Minibinder design against a bacterial polymerase nucleotidyl transferase domain-containing protein

Target sequence: MGEDVVQVMVERIVRQFRPVRIILFGSRARGEAGRWSDVDLLVVLPEVRDKRQAMVEILRALSDLPVCKDVVVTTPEEIARRGHLMGDILRAALREGKVIYQRGVELEGG

Starting binder sequence: QKIIDFEFDFKNDDPELIIFFIKMIKDEIKKFKKELKGKNGKDKFKIKNKFKIEVLEYMEKLSDDDFYYIRRIIKEEMKRIQ

Predicted structure:
Amino acid sequence: MGEDVVQVMVERIVRQFRPVRIILFGSRARGEAGRWSDVDLLVVLPEVRDKRQAMVEILRALSDLPVCKDVVVTTPEEIARRGHLMGDILRAALREGKVIYQRGVELEGG
Amino acid sequence: QKIIDFEFDFKNDDPELIIFFIKMIKDEIKKFKKELKGKNGKDKFKIKNKFKIEVLEYMEKLSDDDFYYIRRIIKEEMKRIQ
């Protein structure tokens, strides 16, 4: 149920935005989610000119899906440079998150 | 309340910018609360997602550190609204 919608989100993001990685984080990654909990995704793009605009574009692409969602955008360069120093949400996603898509790697169900 | 408390923790010391964003966020939260009133679960998803997009557009000019900090505050406030 919730997993089916998350899979649709992943497939749509991959097709339209070509991410390096997508990480599920927040209460759903911790196993603490209720029915109405947000799907929190960290979307790692290979490069991005404007992270906030990319977040908006991704959220708009998912806007018809019947789930509360939130998206944070980052890049491999930003993770390497600031992954341990960025605000609570990026650090939390990198430490506690579950990789649900990785470019060039087929992940087991997930 | 919690948004106001976090004003004093902003690391980019541009108080006019910070005051502007707090005012804008407070106004958007008021609109969001009104729009949620009486809505069911499916309509709530659309309203919450629209609100998140609008808030991101208002925060476009913030530094990355301030953006992530304020975003966390907004998520906590939205949990209270349900």

All structures and effects on binding described here are computed predictions, not measurements.

1. K46L+I53V+E60L. In the starting binder, Lys46 has no stable contact, Ile53 rests on target Leu59 and Arg60, and Glu60 makes a backbone hydrogen bond to target Arg52 while lying near target Asp50. The variant ranks higher and becomes the baseline. Leu46 meets target Asp64, Val53 retains both partners, and Leu60 keeps the bond while packing against target Arg52, Gln53 and Val56. Trading charge repulsion for nonpolar packing plausibly helps, though no substitution is tested alone.

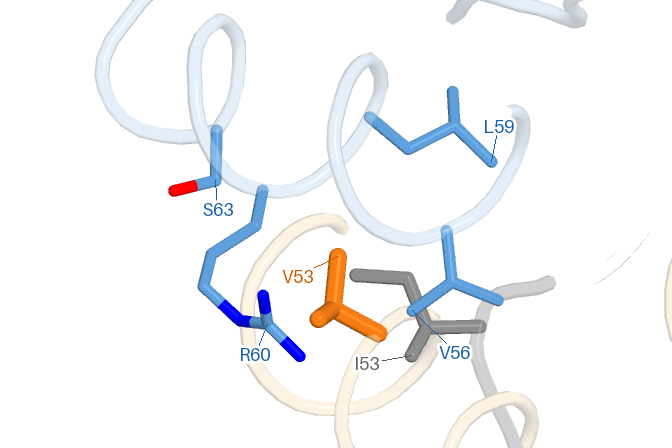
I53V, with the old side chain gray, the new one orange, and target Val56, Leu59, Arg60 and Ser63 blue. Dashes in these pictures mark polar contacts in a single prediction; a bond that most other predictions lack is treated as absent in the text.

2. F45H+E57Y+Y68H. Binder Phe45 covers target Trp36, Pro66, Val67 and Cys68, Glu57 touches target Val56 and pairs with Arg60, and Tyr68 leans on target Arg52. The result is about level with the baseline, which stays. His45 loses Cys68, Tyr57 replaces the salt bridge with a hydrogen bond and packing, and His68 only grazes Arg52.

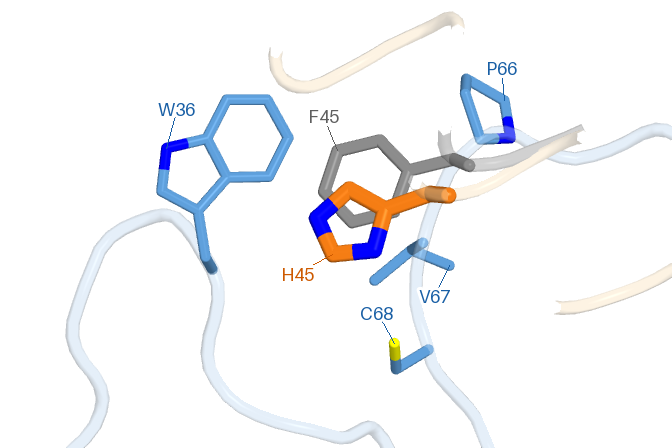
F45H beside target Trp36, Pro66, Val67 and Cys68.

3. Y68E. Tyr68, in the binder's third helix, lies against target Arg52. The substitution is predicted to be harmless but is not kept. Glu68 finds no lasting partner, even with that arginine nearby, so the ring appears to contribute little.

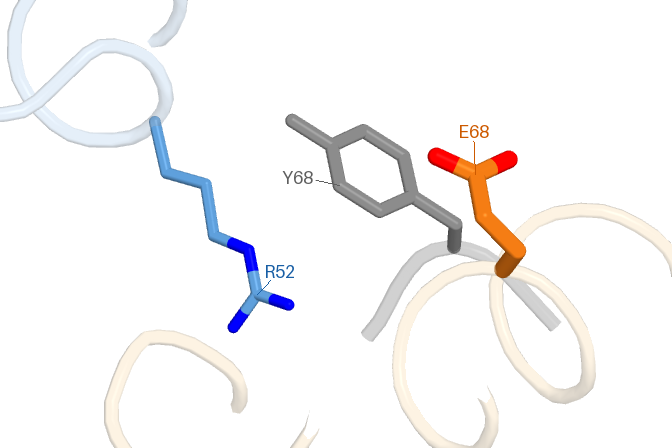
Y68E with target Arg52.

4. L62K+S63H+F67Y+R71K. Binder loop residues Leu62 and Ser63 make backbone hydrogen bonds to target Arg52. Phe67 packs against target Arg52 and Met55, while Arg71 engages target Met55, Asp70 and the Val71 backbone. This combination scores far below the baseline. The binder can no longer be placed reliably, leaving the responsible substitution unclear.

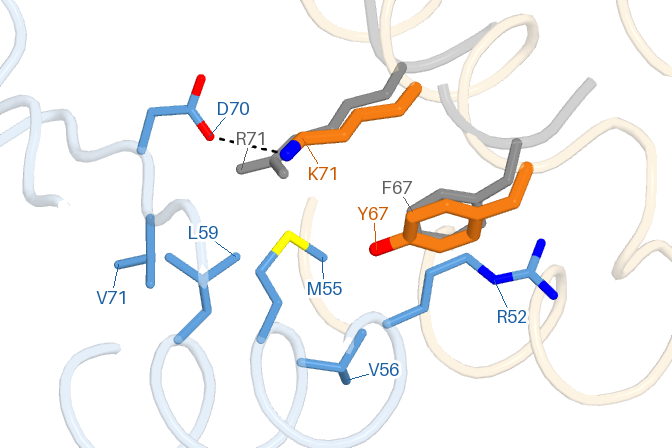
R71K and F67Y near target Arg52, Met55, Asp70 and Val71.

5. L62F+F67I+R71F. Three of the same binder positions, facing target Arg52, Met55, Asp70 and Val71, now receive hydrophobic replacements. These are predicted to weaken binding greatly. No dependable binding arrangement emerges, which suggests that hydrophobicity alone is insufficient here and that side-chain shape may matter.

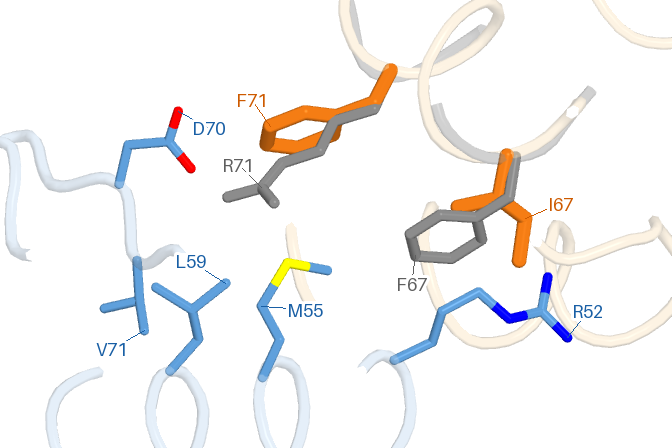
R71F and F67I, overlaid on the earlier design's pose, with target Arg52, Met55, Asp70 and Val71.

6. G41R. Gly41, in the binder's second helix, has no side chain and no persistent target contact. The substitution is computed to be favorable and joins the baseline. Arg41 reaches target Trp36, and the gain probably comes from laying a long side chain against the broad indole ring. Replacing glycine may also steady the helix.

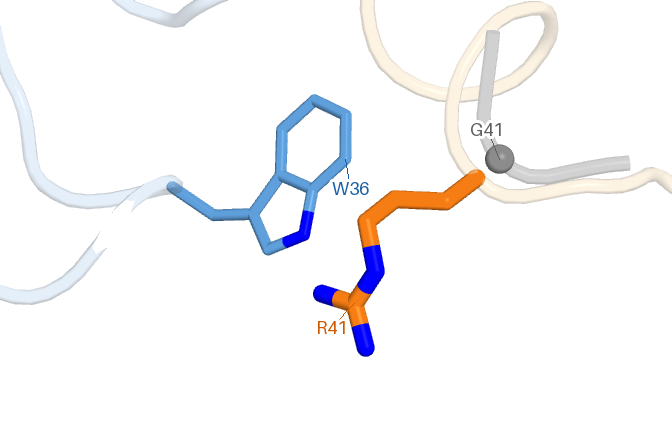
G41R next to target Trp36.

7. R41L+N49S+L62V. Binder Arg41 touches target Trp36, Asn49 hydrogen-bonds to the target backbone at Ser63, Leu65 and Val67, and Leu62 bonds to target Arg52. The design ranks lower and is dropped. Leu41 and Val62 preserve their contacts, but Ser49 bonds to target Lys69 instead. Losing the asparagine network is a likely cause, since a short hydroxyl cannot bridge as an amide does.

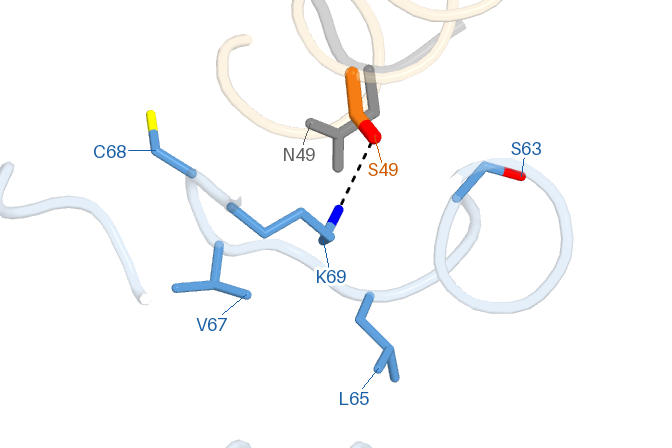
N49S among target Ser63, Leu65, Val67 and Lys69.

8. K42A+S63E+Y68F+R71A. Binder Lys42 touches target Pro66, binder Ser63 and Tyr68 contact target Arg52, and Arg71 spans target Met55, Asp70 and Val71. The ranking hardly moves, and the baseline stands. Ala42 and Phe68 keep their packing, Glu63 loses the backbone bond, and Ala71 disengages. A new salt bridge from binder Lys79 to target Asp38 may compensate. Even so, losing Arg71 seems insufficient by itself to explain steps 4 and 5.

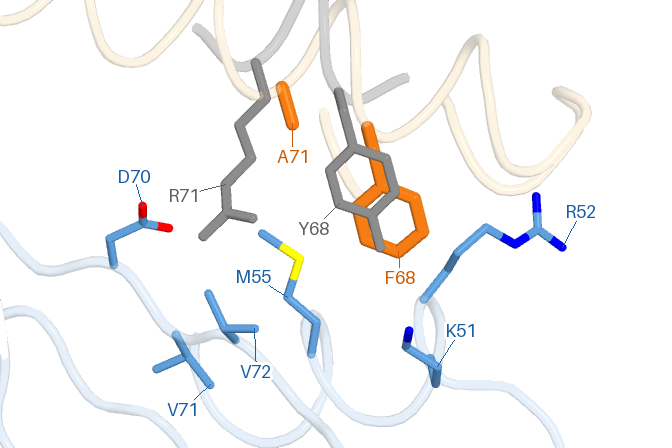
Y68F and R71A with target Arg52, Met55, Asp70 and Val71.

9. K52S+V53A+L62I. Binder Lys52 bonds to the target's Lys69 backbone and Asp70 side chain, Val53 sits on target Leu59 and Arg60, and Leu62 bonds to target Arg52. The set is computed to be strongly unfavorable, and its placement is too uncertain to assign contacts. Shortening two adjacent helix residues may remove both polar anchoring and packing, although the loop substitution could also contribute.

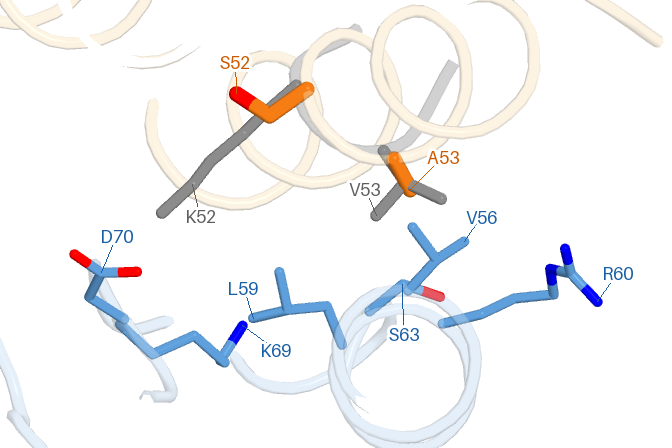
V53A and K52S facing target Leu59, Arg60, Lys69 and Asp70.

10. R41K+K42G+E57D. Binder Arg41 and Lys42 touch target Trp36 and Pro66 respectively, and Glu57 contacts target Val56 and Arg60. The variant scores on a par with the baseline and is not adopted. Lys41 still reaches Trp36 and Asp57 still pairs with Arg60, while Gly42 makes only glancing contact. Both charge-preserving swaps appear to do the original job.

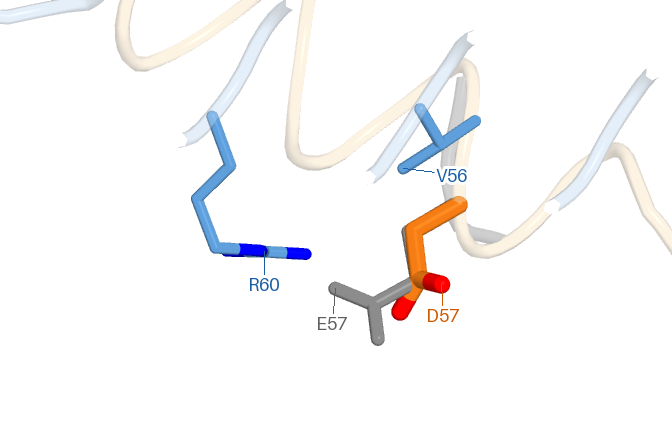
E57D beside target Val56 and Arg60.

11. E57Q+K75R+Q82R. Binder Glu57 forms a salt bridge with target Arg60, Lys75 pairs with target Asp40 and Asp70, and the terminal Gln82 brushes target Cys68. Predicted binding is essentially unchanged, so the baseline remains. Gln57 hydrogen-bonds to Arg60, Arg75 adds target Asp38, and Arg82 has no regular partner. The lost and gained salt bridges may offset each other, or both may matter little.

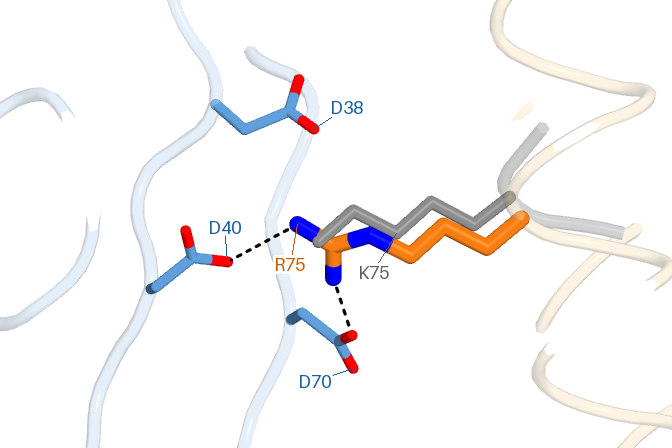
K75R with target Asp38, Asp40 and Asp70.

12. I4L. Ile4 lies in a loop near the binder's N terminus and does not engage the target. The swap is computed to be neutral and is not retained. Leu4 likewise stays off the interface, consistent with the lack of effect.

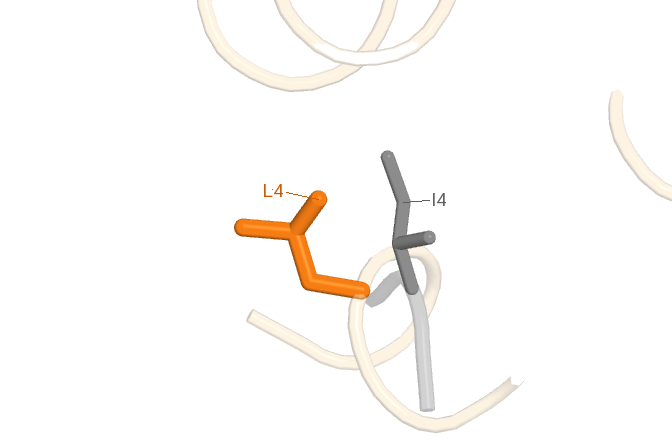
I4L, with the old binder overlaid on the new pose and no target residue near enough to draw.

13. F45N+E57D+D64E. Binder Phe45 lies across target Trp36 and Pro66 to Cys68, while binder Glu57 and Asp64 form salt bridges with target Arg60 and Arg52 respectively. The design scores above the baseline and replaces it. Asn45 gives up Trp36 but stays against the target loop and hydrogen-bonds to the Pro66 backbone. Binder Lys48 gains contact with target Cys68. Asp57 keeps its salt bridge, whereas Glu64 loses its own. The new backbone bond, which histidine does not make in step 2, is a plausible but unisolated source of the gain.

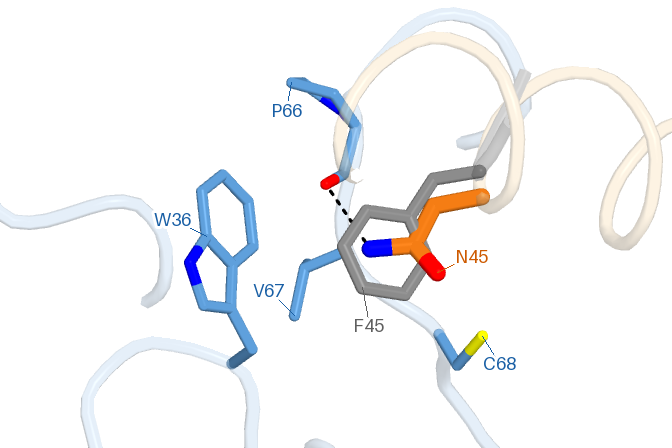
F45N beside target Trp36, Pro66, Val67 and Cys68.

14. D5P+K42A+R80K. Binder Lys42 now touches target Trp36 and Pro66, while Asp5 and Arg80 lack stable contacts. These substitutions rank about even with the baseline and are set aside. Ala42 retains only Trp36, and Pro5 and Lys80 remain unengaged. A long side chain seems unnecessary at position 42.

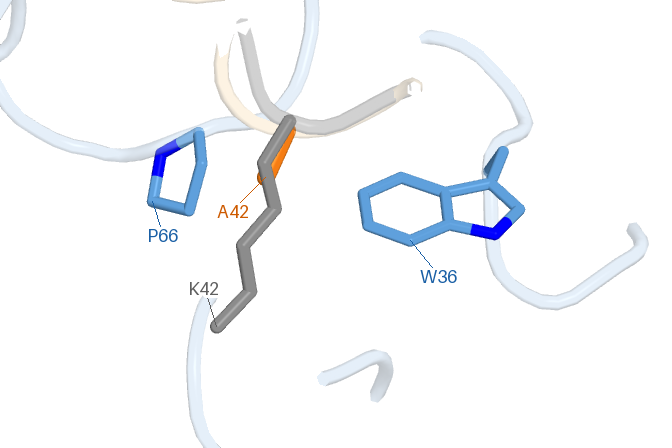
K42A near target Trp36 and Pro66.

15. L36I+R41Q+E54K. Of these binder residues, only Arg41 consistently meets the target, at Trp36. The changes are predicted to be harmless, with no gain to carry forward. Gln41 also lies on the indole, suggesting that this contact does not require a positive charge. Binder Ile36 and Lys54 add no contacts.

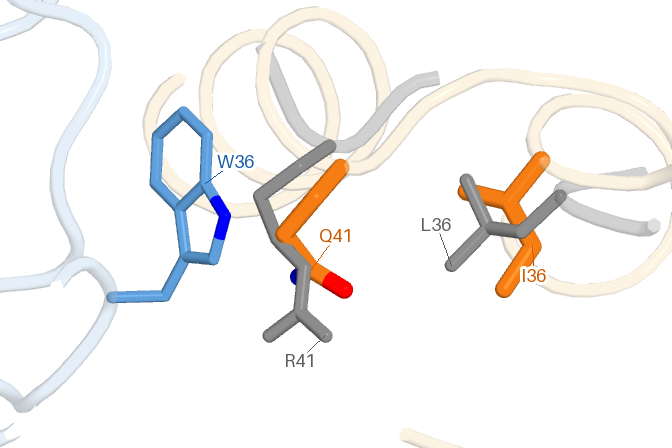
R41Q and L36I with target Trp36.

16. E28N+K30E+K42A+I74L. Binder Glu28 and Lys30 in the first helix and Ile74 in the third have no steady partners on the target, while Lys42 rests on target Trp36 and Pro66. Together the substitutions are predicted to be helpful, and all enter the baseline. Ala42 keeps both partners and the others gain none, so the contacts do not explain the improvement. Because K42A also appears in neutral steps 8 and 14, an effect of the others on the binder's own fold is possible.

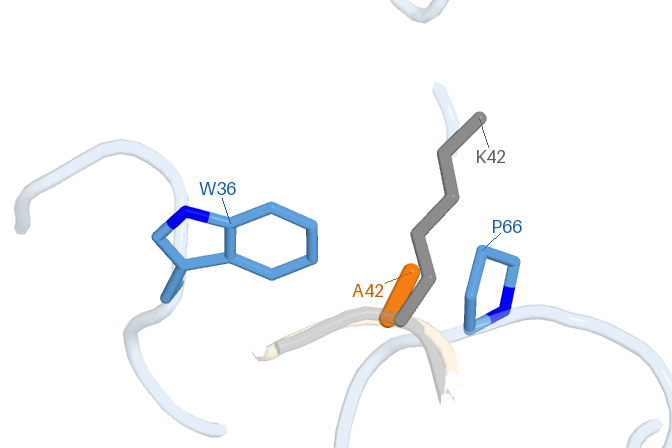
K42A alongside target Trp36 and Pro66.

17. R41E+N49L+D57F. Binder Arg41 lies on target Trp36, Asn49 bonds to the target backbone at Leu65 and Val67, and Asp57 pairs with target Arg60. The variant ranks much lower. Glu41 still touches Trp36, but Leu49 merely packs against target Lys69, and Phe57 only skims target Val56. Neither nonpolar side chain can supply the lost hydrogen bonds or salt bridge, which probably accounts for much of the drop.

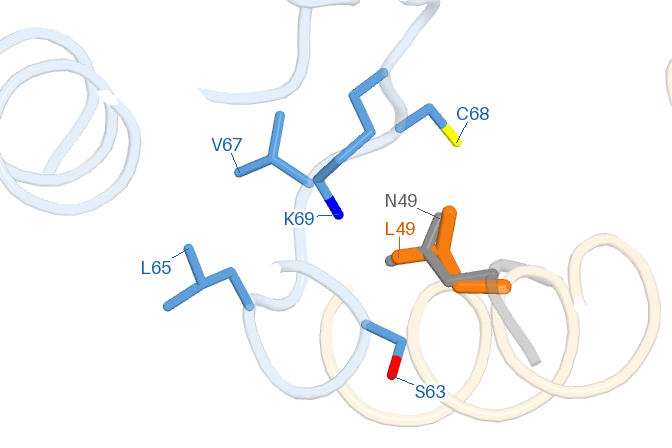
N49L among target Ser63, Leu65, Val67 and Lys69.

18. N49W+K52E+L60D. Binder Asn49 bonds to the target loop backbone, Lys52 holds target Lys69 and Asp70, and Leu60 covers target Arg52, Gln53 and Val56. The combination is predicted to be very harmful and yields no trustworthy pose. Tryptophan may crowd the loop, Glu52 may repel Asp70, and Asp60 may restore the repulsion with target Asp50 removed in step 1.

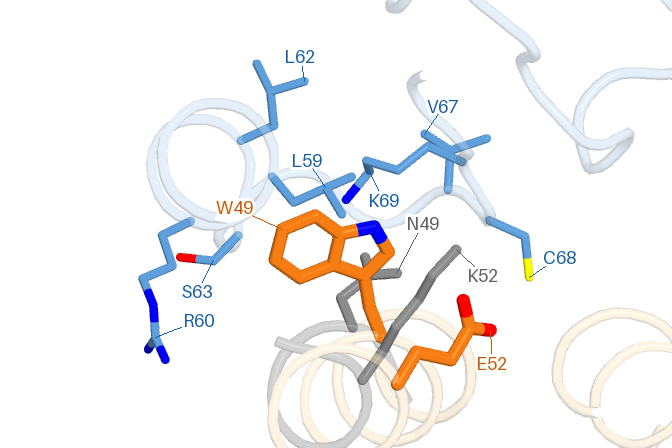
N49W and K52E near target Leu59, Ser63, Val67 and Lys69.

The best design overall is the baseline from step 16, which ranks far higher than the starting binder and has a confidently predicted interface. It combines the substitutions of steps 1, 6, 13 and 16.

Final binder sequence: QKIIDFEFDFKNDDPELIIFFIKMIKDNIEKFKKELKGKNRADKNLIKNKFKVEVLDYMLKLSEDDFYYIRRILKEEMKRIQ

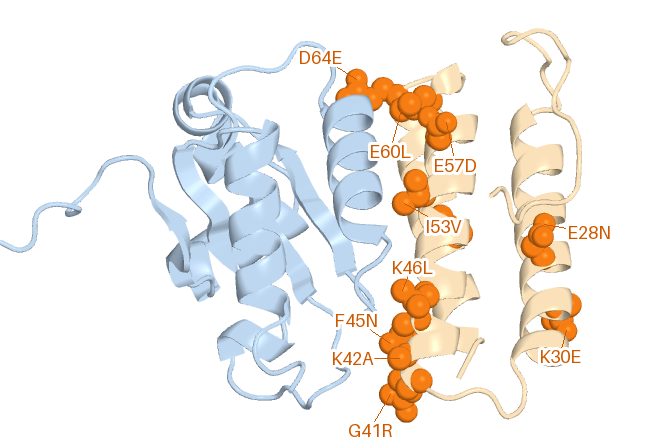
The whole final complex, with the target pale blue, the binder pale orange, and side chains that differ from the start as orange spheres.

The predictions favor a binder whose second helix offers polar groups to the target's loop and nonpolar ones to its helix. Asparagines at binder positions 45 and 49 bond to the target backbone from Leu65 to Val67, and Lys52 continues the contact to target Lys69 and Asp70. Binder Val53, Leu56 and Leu60 cover the target helix between Arg52 and Arg60. Position 41 favors a side chain that reaches target Trp36, with arginine, lysine and glutamine faring similarly. Position 57 accepts an acid or another hydrogen-bonding partner for target Arg60. Further along the binder, Leu62 and Phe67 meet target Arg52, and basic residues at 71 and 75 pair with target Asp70, although Arg71 appears dispensable. Binder positions 42 and 68 are permissive.

The predictions argue against glycine at binder position 41, acids at 52 or 60, and replacement of Asn49, Lys52, Leu62 or Phe67. Every variant altering one of those four ranks lower, though always alongside other substitutions, so their individual importance remains an inference.